Engineer: A phenylalanine on a strand of the target, a PsbP protein from Flavobacteriales, lies beneath one helix of our 79-residue minibinder.

The target sequence: MFHKNILLILFFTTLFSCSEKQFSFENYANYPVKFAKENFFYPNNEFEIFLPLNWESKIENYEDNDEIILGLDAFSKPDDENFIHGISIQKTKPFSLKKDLKSEYDYFIEKINQKASLEIIDSGKTDFLTNEAYFIHSKSNSGNYGELEMITIITKSSSDNNYFYLNAGASRTKELNKNMSMMLSCLKTFKQNN

The starting binder: SLEEAVEEIAEKGANRKNNKKLLEAYMEEVDDTDPTDDEVEELIDELMEMLNEILDESKFVKSMRRHQLKELAKKVLSR

Computed backbone of the complex, before any changes:
Amino acid sequence: MFHKNILLILFFTTLFSCSEKQFSFENYANYPVKFAKENFFYPNNEFEIFLPLNWESKIENYEDNDEIILGLDAFSKPDDENFIHGISIQKTKPFSLKKDLKSEYDYFIEKINQKASLEIIDSGKTDFLTNEAYFIHSKSNSGNYGELEMITIITKSSSDNNYFYLNAGASRTKELNKNMSMMLSCLKTFKQNN
Amino acid sequence: SLEEAVEEIAEKGANRKNNKKLLEAYMEEVDDTDPTDDEVEELIDELMEMLNEILDESKFVKSMRRHQLKELAKKVLSR
Repeated sequence: MFHKNILLILFFTTLFSCSEKQFSFENYANYPVKFAKENFFYPNNEFEIFLPLNWESKIENYEDNDEIILGLDAFSKPDDENFIHGISIQKTKPFSLKKDLKSEYDYFIEKINQKASLEIIDSGKTDFLTNEAYFIHSKSNSGNYGELEMITIITKSSSDNNYFYLNAGASRTKELNKNMSMMLSCLKTFKQNN
Repeated sequence: SLEEAVEEIAEKGANRKNNKKLLEAYMEEVDDTDPTDDEVEELIDELMEMLNEILDESKFVKSMRRHQLKELAKKVLSR
């Protein structure tokens, strides 16, 4: 009797997980997509990354910002409903006082929790990159249309005491799974050059 | 109106419909029938200033919103 009840509970929770239709970070990371891509080399060989072909990319100059040292934004063409999705790579000085990767992650979590418009879907340590990393999977709580789903991956710079924030963001459209998976496939190619 | 479009975004958050409403409302108020590329960029900067006063968004989300407004302007202006 007791073991049958445990099996029913496990079965029921599995069904709830399947019926939510919300992809996890791991689901997106393993969702098969095929797309043309090209290598992008950041100036001074700070990093390289493959980006989807024909995306518009922009190097951000943050000379007047004390926290963000350098950045790259890359965006899709808009779809028929004018939605875009995009990737952002930012190198930042430490935000936390302790200046280690876990503390940077904890700081980012705290900042998201302070914003009523954001909801964390899941977060934690990940082996997504070669080096130690943490991910935060979140969504905007604002709006009935055009809600954004976001994945942020934080990893330590291998050449100095700074941090990389790898971001993927997409509107919650019927193409969300493809779009997010494509962007994660690109982020997985992120390579620091030292 | 422009004020109504901004209030809708504050209440509901940004989406494709209300971003379009905002852009169209702004263009009606400034009576700009054939702006240059530089004038379009200035228009987008002004819209972003208004939105940034009412929305608490990350730098990445702001960058995406700016880019989306820029692409929408191209469609409205038939470019």

What surrounds that ring?

Analyst: The target's F75 meets binder F60, M64 and H67, all on helix 4, while helix 2 reaches the loop carrying target E81 and F83. Every structure here is modeled, and every verdict on binding is computed from the modeled interface, not measured.

Engineer: What happens with M64L and E71P?

Analyst: This variant is predicted to bind much more weakly, and it has no reliable pose. Binder M64 had rested on target F75, I84 and H85, and binder E71 on target P78. Proline may disrupt helix 4 and leucine may fit less well, but their effects can't be separated.

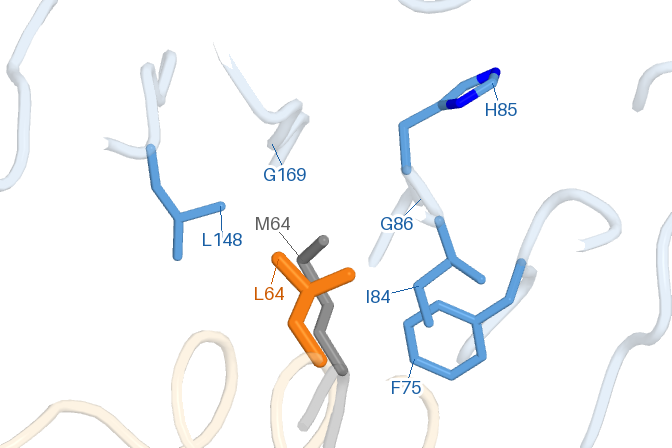
M64L near target F75, I84 and H85, with the old side chain gray, the new one orange and target residues blue. Dashes in these pictures mark polar contacts in a single prediction; some don't hold up in repeat predictions, and the text doesn't count them.

Engineer: And N19Y, Y26F and K75R?

Analyst: They are predicted to make it bind much more tightly. Binder N19 had no lasting contact, whereas tyrosine lies against target F83 and Y145. Binder R75 keeps lysine's hydrogen bond to target N82 and adds bonds to the backbone of P78 and D79, as arginine's several donors allow. Position 26 stays out of contact, and binder K20 gains a salt bridge to target E81. The credit is shared, and all three mutations enter the template, the design we build on.

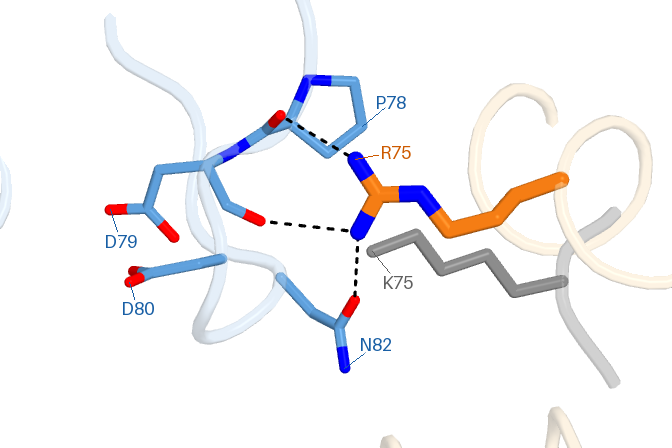
K75R beside target P78, D79 and N82.

Engineer: How about Y19F, V61I and R65Y?

Analyst: That combination is predicted to bind much more weakly than the template. Without its hydroxyl, binder residue 19 leaves target F83 and Y145, and the K20 salt bridge goes too. Binder I61 adds target M150 to L148, and binder Y65 settles on target N144 and Y145. Those gains apparently fail to offset the losses along helix 2.

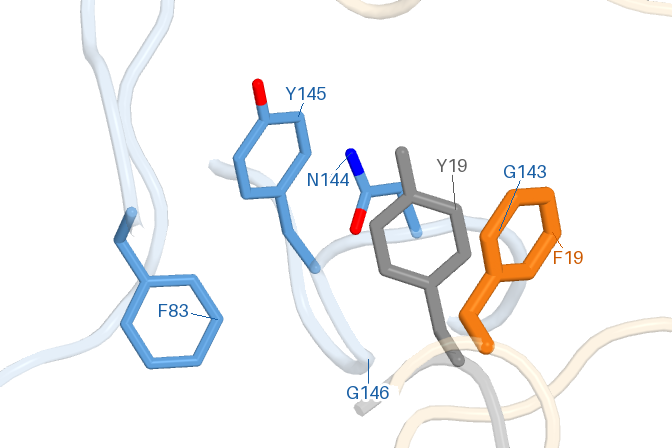
Y19F near target F83 and Y145.

Engineer: What do R16L and M50Q do?

Analyst: The variant is predicted to bind more tightly. Binder R16 had a salt bridge to target E81 and touched F83 and G146. Leucine gives up the bridge but nestles among target F83, E147, R172 and T173, and binder K20 now leans on target E81. A neutral side chain may suit a spot so close to the target's arginine. Binder position 50 makes no stable contact either way, though it could act indirectly. Both mutations join the template.

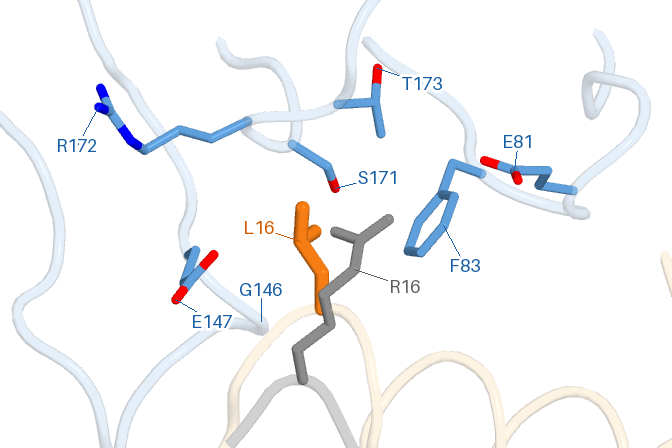
R16L among target E81, F83, E147, R172 and T173.

Engineer: What about L16F, Y19D and I54V?

Analyst: Together they are predicted to bind more weakly. Binder F16 keeps target F83 and E147 but misses R172 and T173. Binder D19 holds target F83, loses G146 and brings negative charge to an acidic region, while binder V54 only grazes target N144. Leucine and tyrosine seem to fit this patch better.

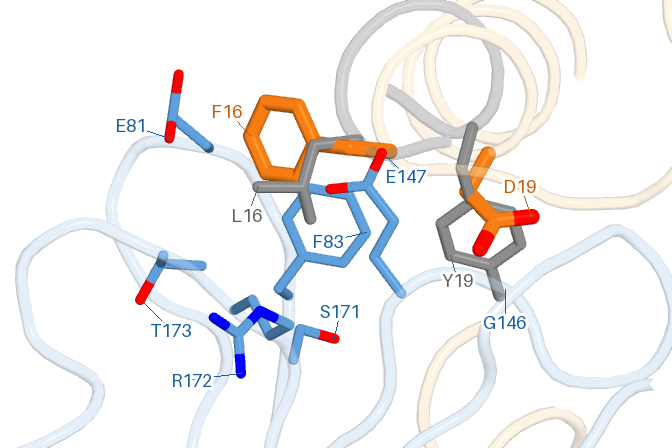
L16F and Y19D near target F83, E147, R172 and T173.

Engineer: Suppose we take D56N with F60L.

Analyst: Then it is expected to bind much more weakly. Binder D56 loses its charge and its salt bridge to target K115, leaving a backbone hydrogen bond to S117. Binder F60 had spread over target D73, F75, G86, I87, S88, M150 and N167, and leucine loses D73, G86 and I87. A flat ring probably covers the opening above that glycine better, though either mutation could be responsible.

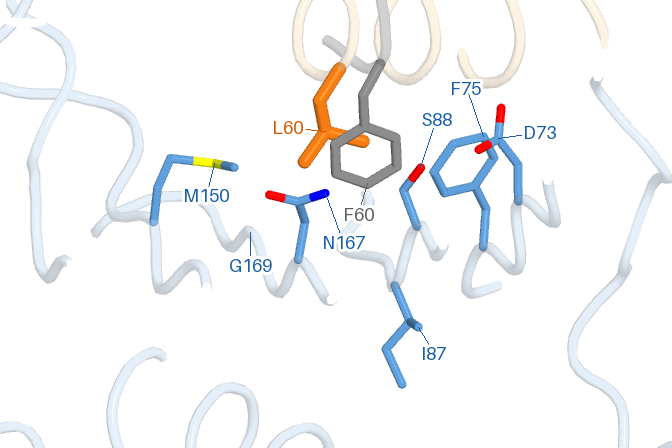
F60L against target D73, F75, I87, S88, M150 and N167.

Engineer: And M64E with E71N?

Analyst: Much weaker binding is predicted, with no dependable placement on the target. Binder M64 sits among target F75, I84, H85 and L148, a largely nonpolar site where a charge would be costly to bury. E71N removes a like-charge pairing with target E56, but any benefit is hidden.

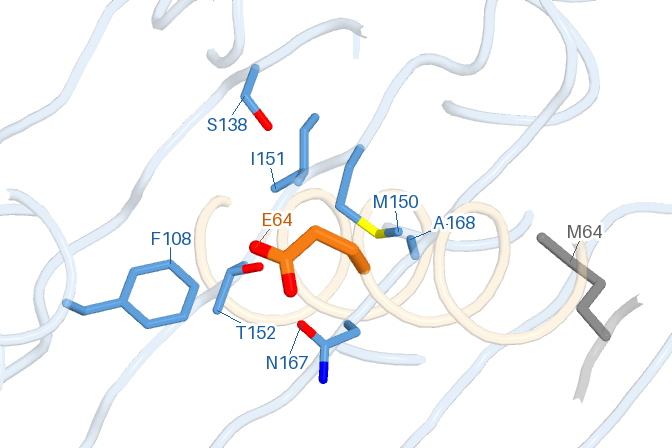
M64E, with the variant laid onto the template's pose, near target M150, N167 and A168.

Engineer: How does K20R fare alongside E57Y?

Analyst: The pair is predicted to bind much more weakly. Binder R20 keeps the salt bridge to target E81 and still touches F83, and binder residue 57 only brushes target Y145 either way. However, binder L16 loses target F83 and R172, and binder L23 loses target N82. Helix 2 may sit less snugly, but the mutated residues' own contacts explain little.

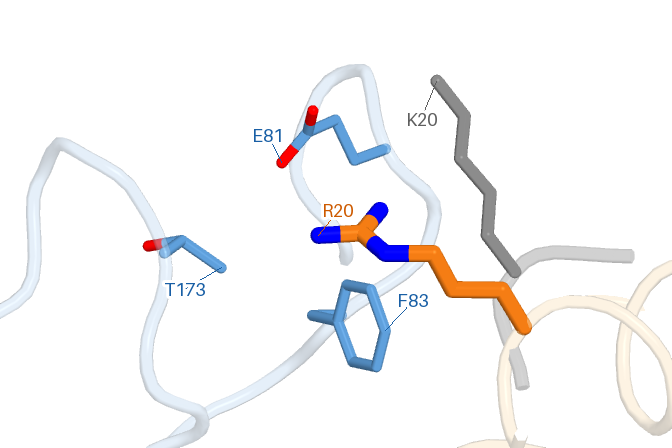
K20R beside target E81, F83 and T173.

Engineer: What comes of A14G and R75M?

Analyst: This one is also predicted to bind much more weakly. Binder A14 had a backbone hydrogen bond to target G143 and rested on N144; glycine keeps neither, perhaps because the loop loosens. Methionine at binder position 75 still touches target P78 and N82 but cannot donate arginine's hydrogen bonds. Two separate polar attachments go at once.

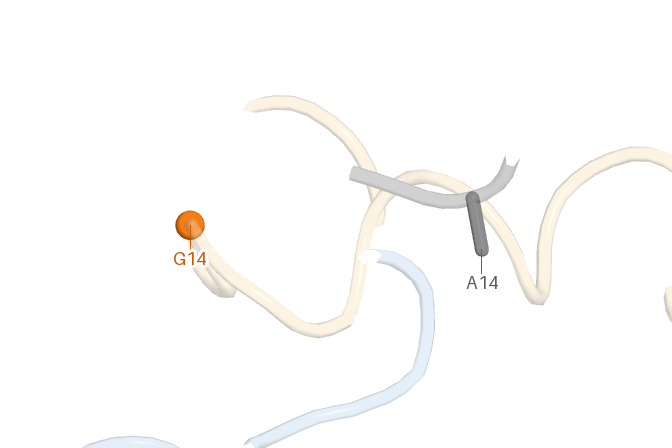
A14G, with the old binder laid onto the new pose and no target residue near enough to draw.

Engineer: And L55F with K74I?

Analyst: The prediction is that it binds more weakly. Binder L55 skimmed target G143 and N144, and phenylalanine now lies on Y145. Binder position 74 has no firm contact before or after. Meanwhile binder L16 slips off target F83 and R172, so the new ring's contact may come at helix 2's expense.

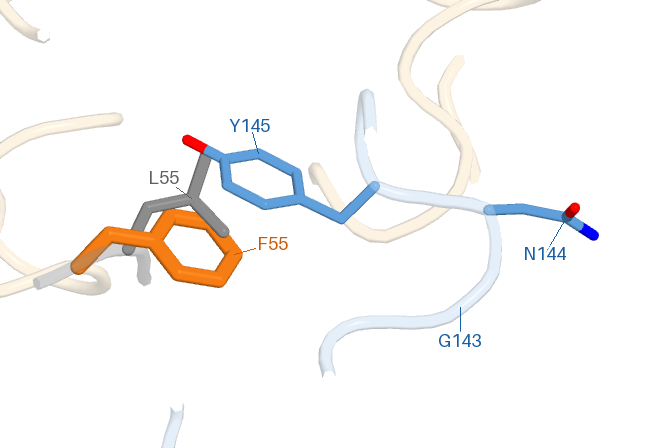
L55F near target G143, N144 and Y145.

Engineer: What about D56E, E57R and K74L?

Analyst: That variant is predicted to bind much more weakly, and its position on the target is uncertain. Of the three original binder residues, only D56 had a firm contact, its salt bridge to target K115. Glutamate's extra length or the neighboring charge reversal might upset it, but no trustworthy structure shows this.

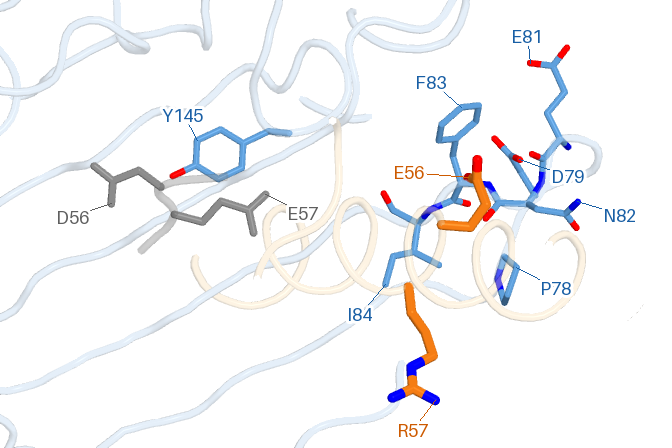
E57R and D56E, with the variant laid onto the template's pose, near target F83, I84 and Y145.

Engineer: How do K59Y and F60I turn out?

Analyst: They are predicted to make it bind much more weakly. Binder residue 59 touches target Y62 as either lysine or tyrosine. Binder I60 retains only target S88 and N167, losing even F75. As with leucine, a smaller aliphatic side chain appears unable to replace the ring, although neither replacement comes alone.

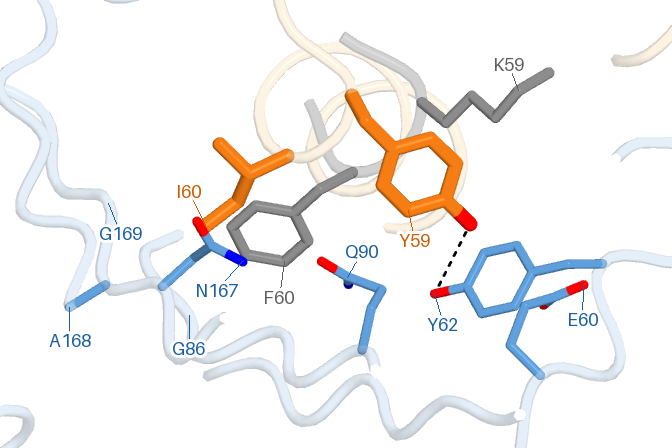
F60I and K59Y near target Y62, G86, N167 and G169.

Engineer: And L23T with E57M?

Analyst: Binding is predicted to be much weaker. Binder L23 had covered target N82 and F83, which the shorter, more polar threonine no longer reaches. Binder M57 does rest on target Y145, but the whole binder shifts, and its L16 and Y19 both leave target F83. This suggests that the helix 2 residues support one another around that ring.

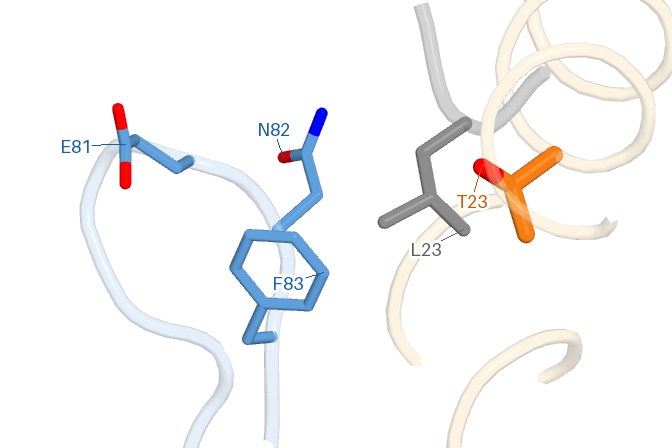
L23T near target E81, N82 and F83.

Engineer: What happens with M27R and L72P?

Analyst: It is predicted to bind much more weakly, without a convincing pose. Binder M27 and L72 both touched target N82, and L72 also met P78. Proline lacks the backbone hydrogen that a helix needs, and arginine adds charge, so either could disturb the fit against this loop.

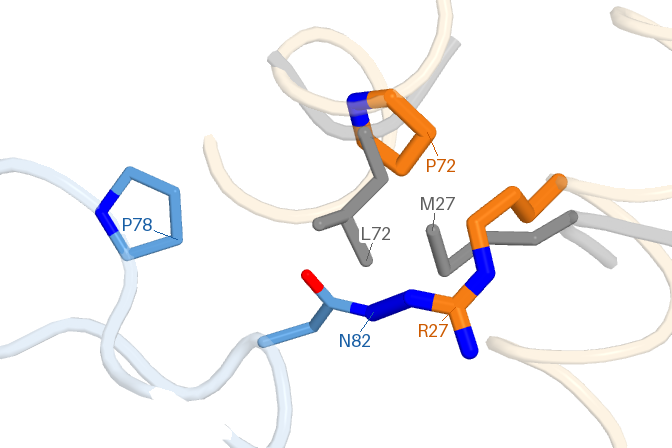
L72P and M27R beside target P78 and N82.

Engineer: How about N15Q and L16M?

Analyst: The variant is predicted to bind more weakly. Binder N15 had touched target E147, and binder L16 had touched target F83, E147, R172 and T173. Neither replacement holds a lasting contact, and binder K20 no longer rests on target E81 or F83. Being hydrophobic may not suffice at position 16; leucine's compact shape seems to matter.

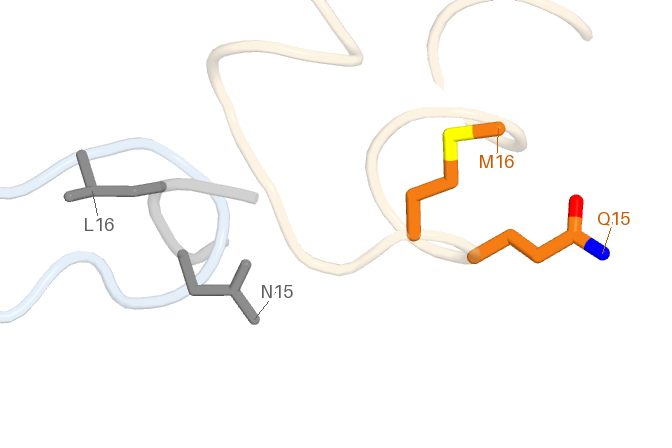
L16M and N15Q, with the old binder laid onto the new pose and no target residue near enough to draw.

Engineer: And M27H, V61Y and Q68V?

Analyst: These are predicted to leave it binding much more weakly, with no credible pose. Binder V61 fits against target Y145 and L148, where tyrosine may be too bulky. Valine cannot make binder Q68's hydrogen bond to the backbone of target N82, and M27H alters another partner of that residue. The cause stays unresolved.

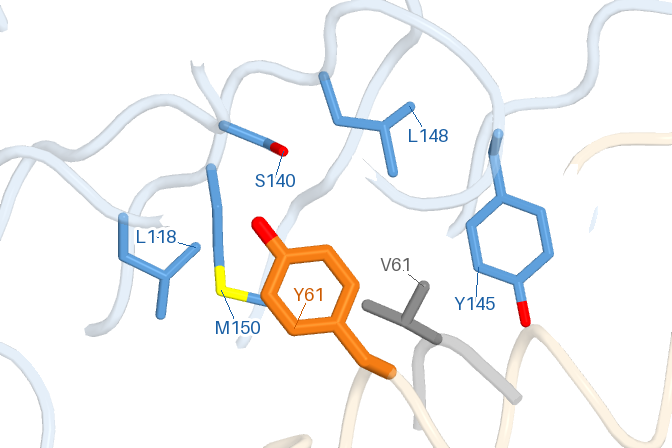
V61Y near target Y145, L148 and M150.

Engineer: What do A14F, L55D and M64L give?

Analyst: A variant predicted to bind much more weakly. Binder F14 trades alanine's contacts with target G143 and N144 for S142 and E147, and binder D55 gains a hydrogen bond to target S117. Binder L64 keeps target F75, I84 and H85 but not L148. Leucine can therefore occupy this site, which points toward the proline as the reason M64L with E71P lacks a pose. Its own cost remains unknown.

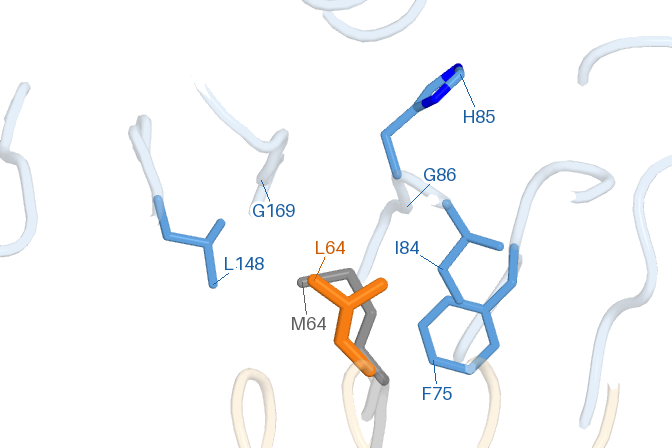
M64L among target F75, I84, H85 and L148.

Engineer: And V61N with S63N?

Analyst: Again it is predicted to bind much more weakly, and no pose is reliable. Asparagine at binder position 61 would put a polar group against target Y145 and L148. At 63, it may be too large to reproduce serine's hydrogen bond to target D73.

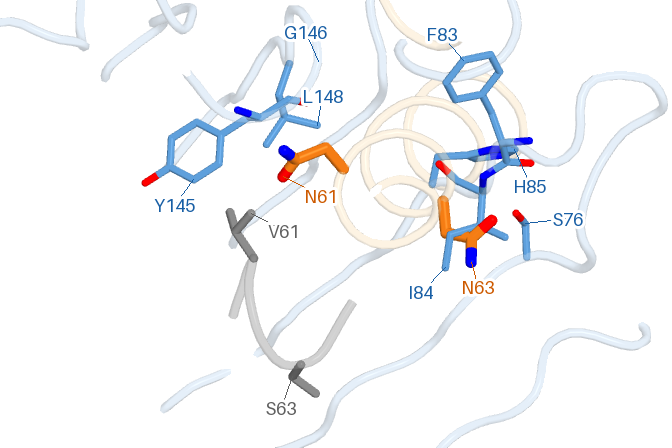
V61N and S63N, with the variant laid onto the template's pose, near target F83, Y145 and L148.

Engineer: Which design comes out best overall?

Analyst: The template carrying R16L, N19Y, Y26F, M50Q and K75R. It is predicted to bind much more tightly than the start, with a confidently modeled interface.

Its sequence: SLEEAVEEIAEKGANLKNYKKLLEAFMEEVDDTDPTDDEVEELIDELMEQLNEILDESKFVKSMRRHQLKELAKRVLSR

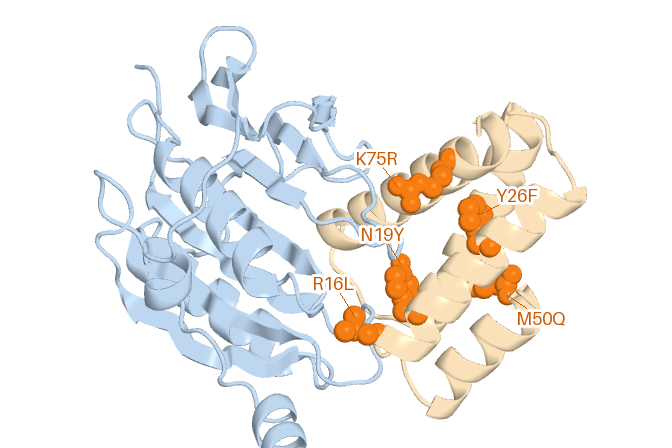
The final complex, with the target pale blue, the binder pale orange and side chains that differ from the start as orange spheres.

Engineer: So what does this target want from a binder?

Analyst: The predictions favor two packed patches with polar edges. Around target F75, they favor an aromatic ring at binder position 60, a long nonpolar methionine at 64 and a small valine at 61. Around target F83, they favor binder L16, Y19 and L23, with K20 pairing with target E81. At the edges, binder D56 pairs with target K115, binder S63 bonds to target D73, and binder A14, Q68 and R75 hydrogen-bond to the backbone of the target's loops.

They disfavor prolines in helix 4, smaller side chains at 60, polar or charged ones at 61 and 64, and new contacts that come with helix 2 lifting off target F83. Since every variant combines mutations, each single-position preference remains an inference.